# Designing a minibinder for a GreA/GreB C-terminal domain protein

The target is a bacterial transcription elongation factor GreA/GreB C-terminal domain-containing protein.

Target sequence: MQTVAAVVPARARAQAKDRVELGCRVVVREARSRRAHTLTLVSPGEADPERDHISTESPLGQALLGRRLGESITIRAPIGELQYHIIEIT

Starting binder: MSKREIITRFLKSLEELGVSPEEYERVMKPISAAIRAAANAADDDDDDDDDAADVLFALIIWYDYIIFEARRRRRKRQ

All structures and binding effects described here are computed predictions, not measurements.

## Design 1: S13G/L56Y/F68L

Binder S13, in helix 1, touches target P78. In helix 3, L56 meets target I79 and L82, and F68 meets target S58. What follows from replacing all three?

Result: Predicted affinity rises sharply, and this design becomes the parent for further substitutions. G13 has no stable contact, Y56 grazes the target, and L68 touches target E57 and S58. Binder R4 and K12 gain salt bridges to target D52 and E50, respectively. These may outweigh the packing that helix 1 loses, but no single substitution can be credited.

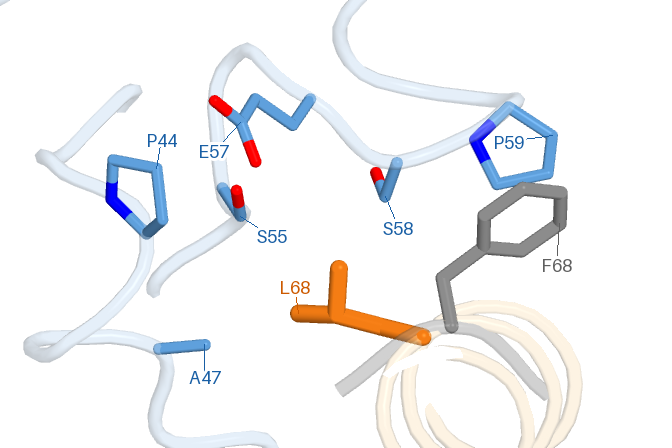
F68L near target E57 and S58, with the old side chain gray, the new one orange and target residues blue. Only one of the repeated predictions is pictured each time, with dashes for its possible hydrogen bonds; some don't hold up in repeat predictions, and the text doesn't count them.

## Design 2: D50E/I60V/L68F

In helix 3, binder D50 pairs with target R35, I60 rests against target I75, L82 and Y84, and L68 touches target E57 and S58. How do a longer acid, a smaller hydrophobe and a restored ring fare?

Result: The design is inferior to the parent by the score. E50 and V60 make only faint contacts, which may cost more than F68 gains by reaching target P44, A47 and S55.

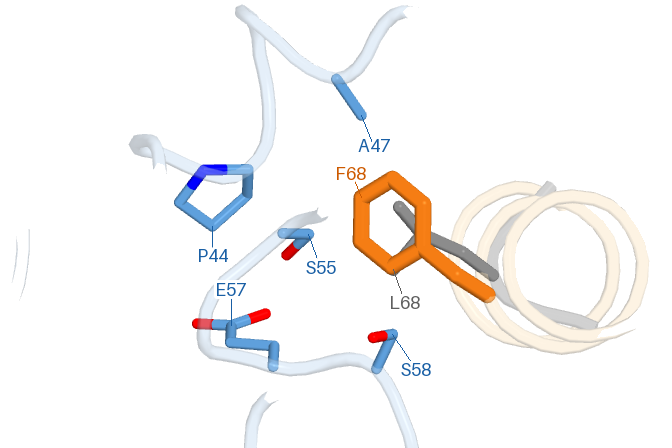
L68F beside target P44, A47, S55, E57 and S58.

## Design 3: R4K/E25N/A33L

Binder R4 pairs with target D52, while E25 and A33 in helix 2 have no regular target partner. What happens when these three change?

Result: Predicted affinity falls steeply. None of the new residues holds a contact, and binder K12 also loses target E50. The missing salt bridges are a plausible cause, though the helix 2 substitutions may contribute.

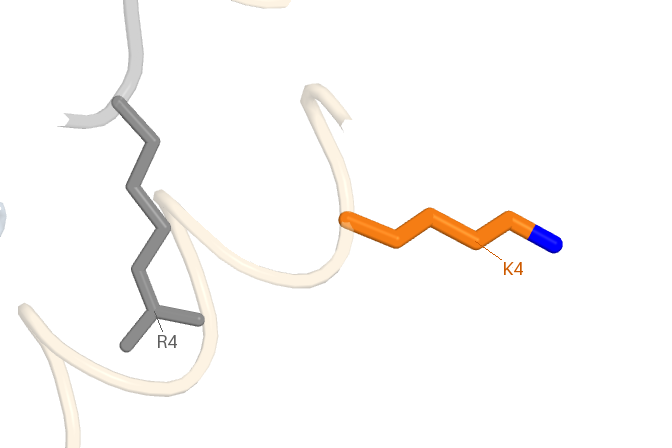
R4K, with the old binder overlaid on the new pose and no target residue near enough to draw.

## Design 4: A53S

Binder A53, in helix 3, lies against target R35. What does adding a hydroxyl do?

Result: The design comes out far behind in the prediction. S53 keeps that contact and adds hydrogen bonds to target E30, S33 and H37, so the contacts do not explain the loss. Perhaps the bonds fail to repay the cost of stripping water from the hydroxyl.

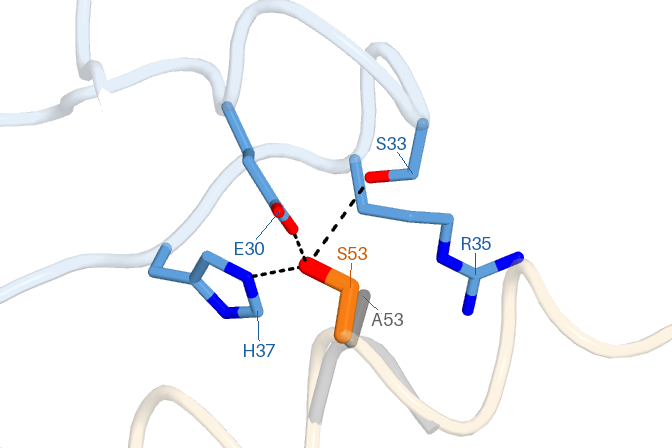
A53S among target E30, S33, R35 and H37.

## Design 5: D54V

Next along the helix, binder D54 forms a salt bridge with target R35. How does a nonpolar side chain compare?

Result: Valine is predicted to destabilize the complex greatly. It touches target R35 but cannot pair with its charge, and the salt bridges of binder R4 and K12 also disappear. Charge pairing probably matters here, and valine's low helix propensity may add to the cost.

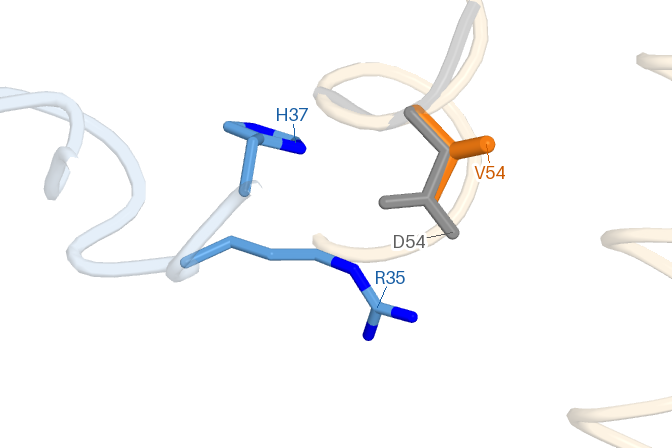
D54V beside target R35 and H37.

## Design 6: D64Y

Binder D64, in helix 3, touches target L60 and hydrogen-bonds to its backbone and to target S58. What if a large aromatic takes its place?

Result: Predicted affinity falls far below the parent's. Y64 meets target P59, L60 and I75 and bonds to the backbone of target R76, but the original hydrogen bonds vanish, and binder I60 and I67 lose packing. The ring seems a poor replacement for a compact acceptor at the start of a target helix.

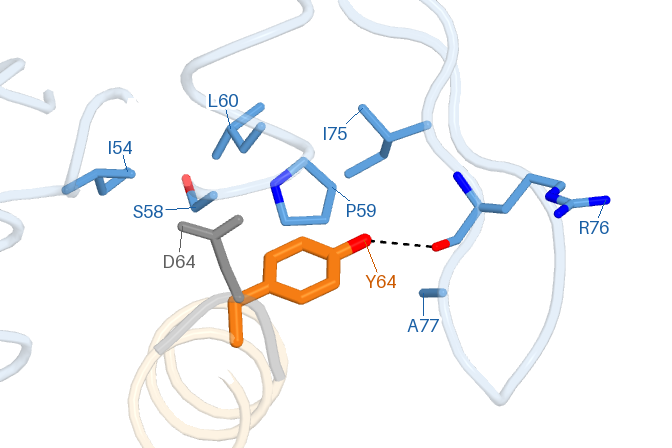
D64Y near target S58, P59, L60, I75 and R76.

## Design 7: A33Y/I60L/I61L

Binder A33 has no lasting contact, I60 meets target I75, L82 and Y84, and neighboring I61 meets target P49 and I54. What comes of enlarging the alanine and swapping both isoleucines for their isomer?

Result: By the score, the design is greatly inferior. Binder L60 adds target L60 to its partners, binder L61 trades both of its own for target D52, and Y33 stays unengaged. Moving a hydrophobe from nonpolar neighbors to an acid may be costly, although that substitution is not isolated.

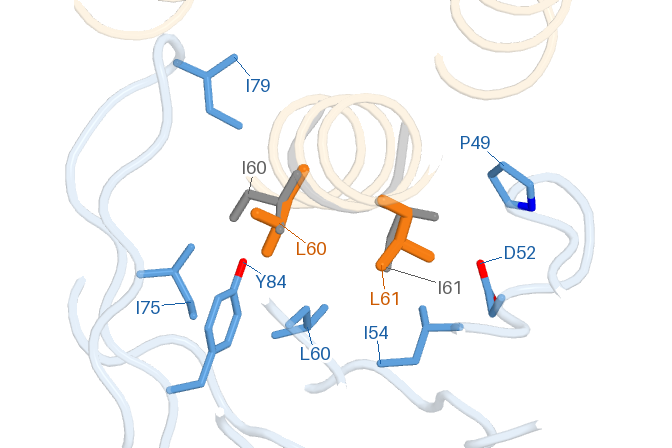
I60L/I61L among target P49, D52, I54, L60, I75 and Y84.

## Design 8: E25D/R36Y/L59I

In helix 2, binder R36 brushes target I79. Neither E25 nor helix 3's L59 has a consistent contact. How do these peripheral positions respond?

Result: The combination is expected to reduce affinity substantially. I59 reaches target I79, while D25 and Y36 hold no contact. Other contacts appear, but binder R4 and K12 lose their salt bridges, possibly an unfavorable exchange.

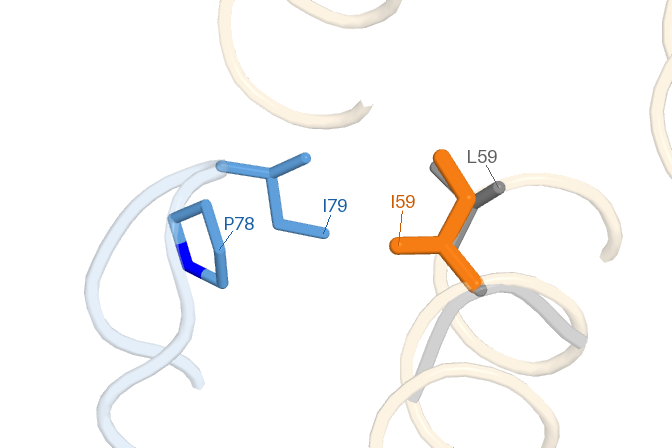
L59I near target P78 and I79.

## Design 9: P30L

Binder P30 sits within helix 2 and has no persistent target contact. Does leucine make a difference there?

Result: The design comes out ahead in the prediction and becomes the parent. L30 has no stable contact either, but binder M28 gains target I79 while binder I60 loses target Y84. Proline lacks the backbone NH needed for helical hydrogen bonding, so leucine may act indirectly by steadying helix 2.

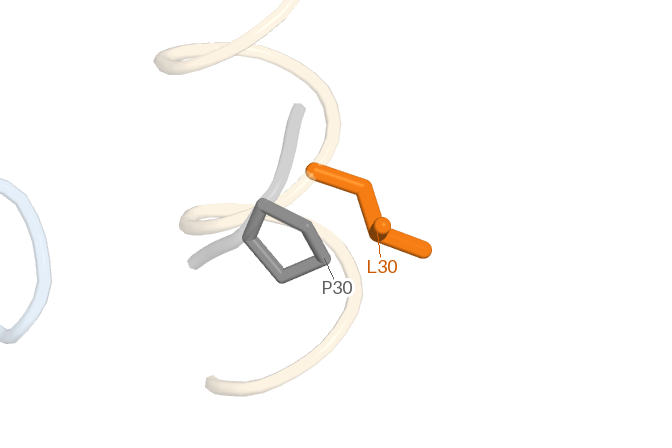
P30L, with no target residue close enough to show.

## Design 10: Y56L/I60V/I61V

In the new parent, binder Y56, I60 and I61 touch target I79, I75 and P49, respectively. What if all three shrink?

Result: Predicted affinity falls sharply. L56 adds target L82 and V61 adds target I54, but V60 only skims the surface, and binder R4 and K12 lose their salt bridges. Looser packing and lost charge pairs could both contribute.

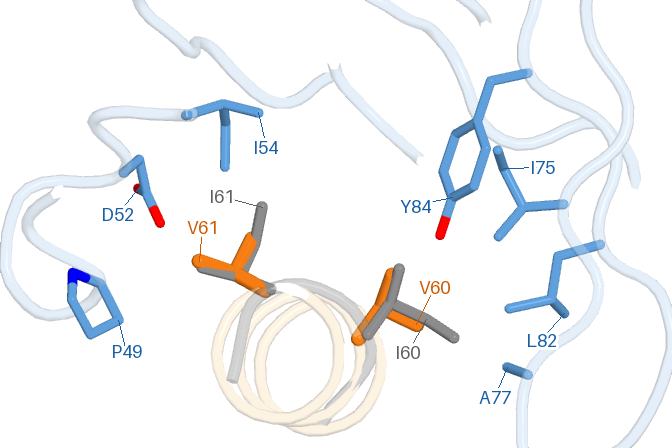
I60V/I61V facing target P49, I54, I75, L82 and Y84.

## Design 11: F57L

Binder F57, in helix 3, nestles against target H37, L39 and Y84. How does an aliphatic side chain compare with the ring?

Result: Leucine is far inferior by the score. The binder can no longer be placed reliably on the target, so its new contacts are unknown. This suggests that the broad phenyl ring serves as an anchor.

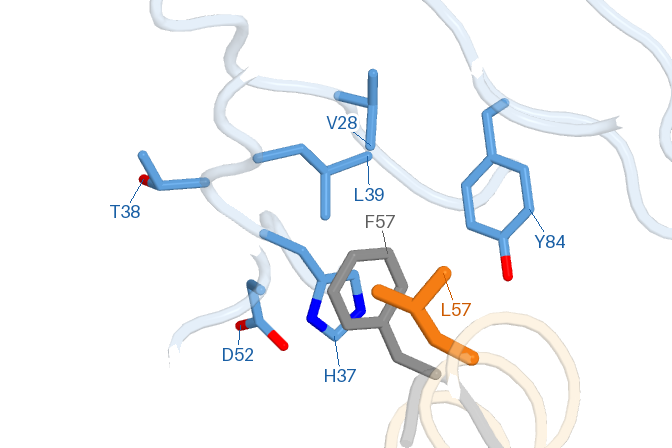
F57L with target H37, L39 and Y84.

## Design 12: A53G/I60V/R71S

Along helix 3, binder A53 touches target R35, I60 touches target I75, and R71 grazes target E57 and P59. What does trimming each one do?

Result: The substitutions are predicted to destabilize the complex markedly. G53 and V60 make only glancing contacts, S71 holds none, and binder M28 loses target I79. Reduced packing and glycine's flexibility in a helix are both plausible causes.

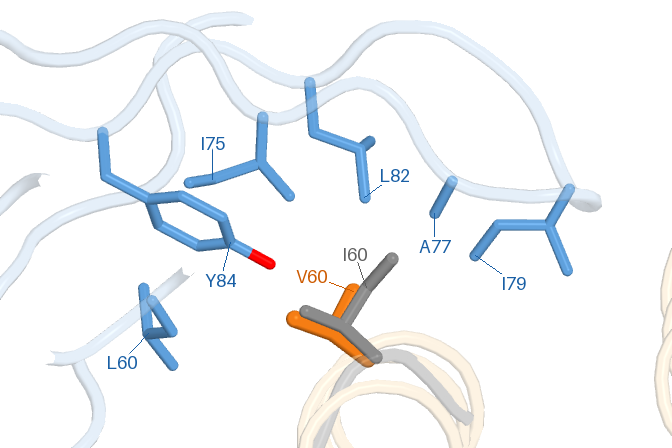
I60V near target L60, I75, I79, L82 and Y84.

## Design 13: Y65M

Binder Y65, in helix 3, covers target A47 and P49. How does flexible methionine fare there?

Result: It comes out well behind the parent in the prediction. M65 retains only target P49, and the salt bridges of binder R4 and K12 are lost. A flat ring probably suits this surface better, since aromatics stack well against proline.

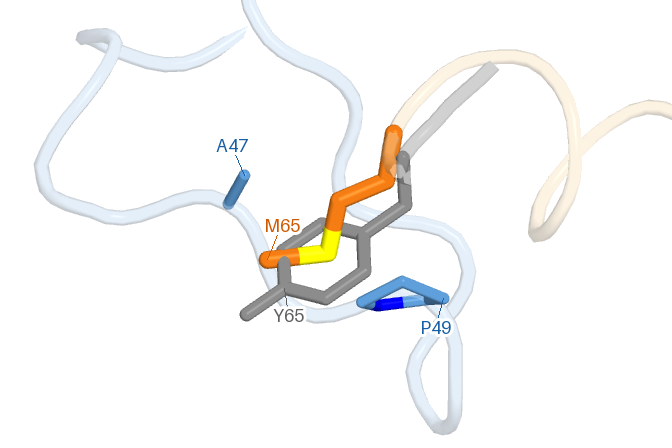
Y65M beside target A47 and P49.

## Design 14: F57W/I61V/W62F

Binder F57 meets target H37, L39 and Y84. A turn further on, I61 touches target P49, and W62 touches target P49 and E50. What if the rings trade places and the isoleucine shortens?

Result: Affinity is predicted to fall a long way. Yet W57 adds target V28 and a hydrogen bond to target D52, V61 adds target I54, and F62 keeps both partners. The contacts offer no clear explanation.

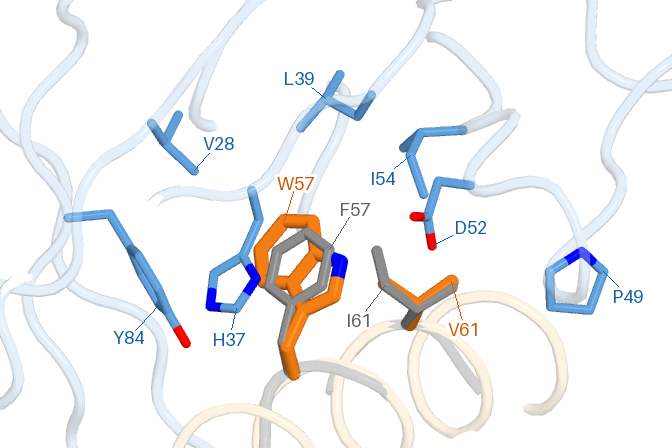
F57W/I61V among target V28, H37, L39, P49, D52, I54 and Y84.

## Design 15: I61V

Binder I61 leans on target P49. What does removing one carbon do by itself?

Result: The substitution is expected to reduce affinity, although V61 touches both target P49 and I54. Isoleucine may fill the space better. The loss is smaller than in designs 10 and 14, suggesting that their other substitutions carry costs too.

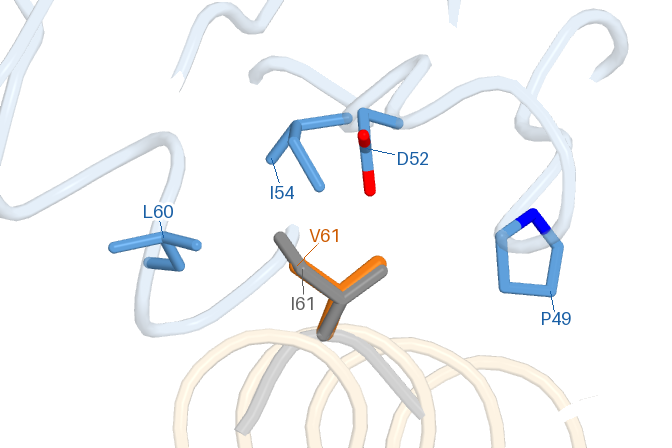
I61V near target P49 and I54.

## Design 16: D64S

Binder D64 hydrogen-bonds to target S58 and the backbone of target L60. Can a small, neutral, polar residue do that job?

Result: Predicted affinity falls heavily. S64 merely brushes target S58, P59 and L60 without those bonds, and binder I67 loses target P59. As tyrosine also loses the bonds, aspartate's reach and charge appear to be what suits this site.

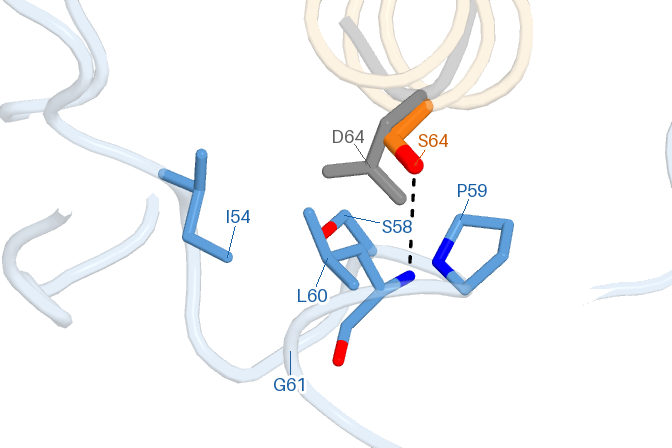
D64S beside target S58, P59 and L60.

## The final design: S13G/P30L/L56Y/F68L

The best overall is design 9, which carries the substitutions of design 1 plus P30L. It is far superior to the starting binder by the score, and its interface is predicted with confidence.

Final binder: MSKREIITRFLKGLEELGVSPEEYERVMKLISAAIRAAANAADDDDDDDDDAADVYFALIIWYDYIILEARRRRRKRQ

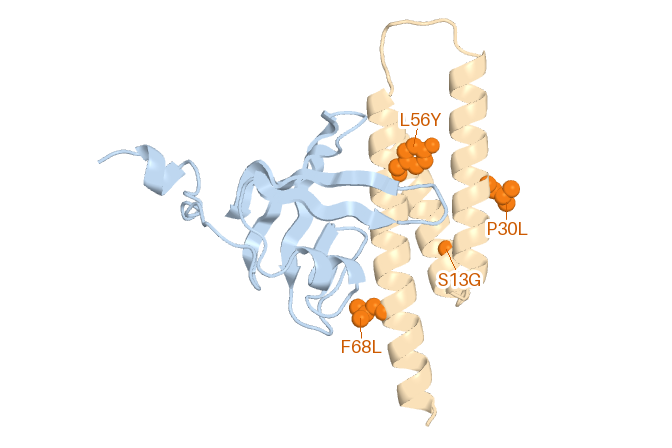
The final complex, with the target pale blue, the binder pale orange and side chains that differ from the start as orange spheres.

## What does this target want from a binder?

The predictions favor an interface carried by binder helix 3, with phenylalanine at 57 against target H37, L39 and Y84, and isoleucine at 61 and tyrosine at 65 around target P49. Binder I60 and W62 extend this nonpolar face, though they are varied only in combinations.

Around that face, they favor aspartate at binder 64 for hydrogen bonds to target S58 and L60, and aspartate at 54 and alanine at 53 beside target R35, which binder D50 also engages. Salt bridges from binder R4 and K12 to target D52 and E50 accompany the best designs. Binder G13, Y56 and L68 are favored as a group, and leucine is preferred to proline at 30.

The predictions argue against shrinking the central hydrophobic residues, removing the acids at binder 54 or 64, and assuming that extra contacts mean a better design.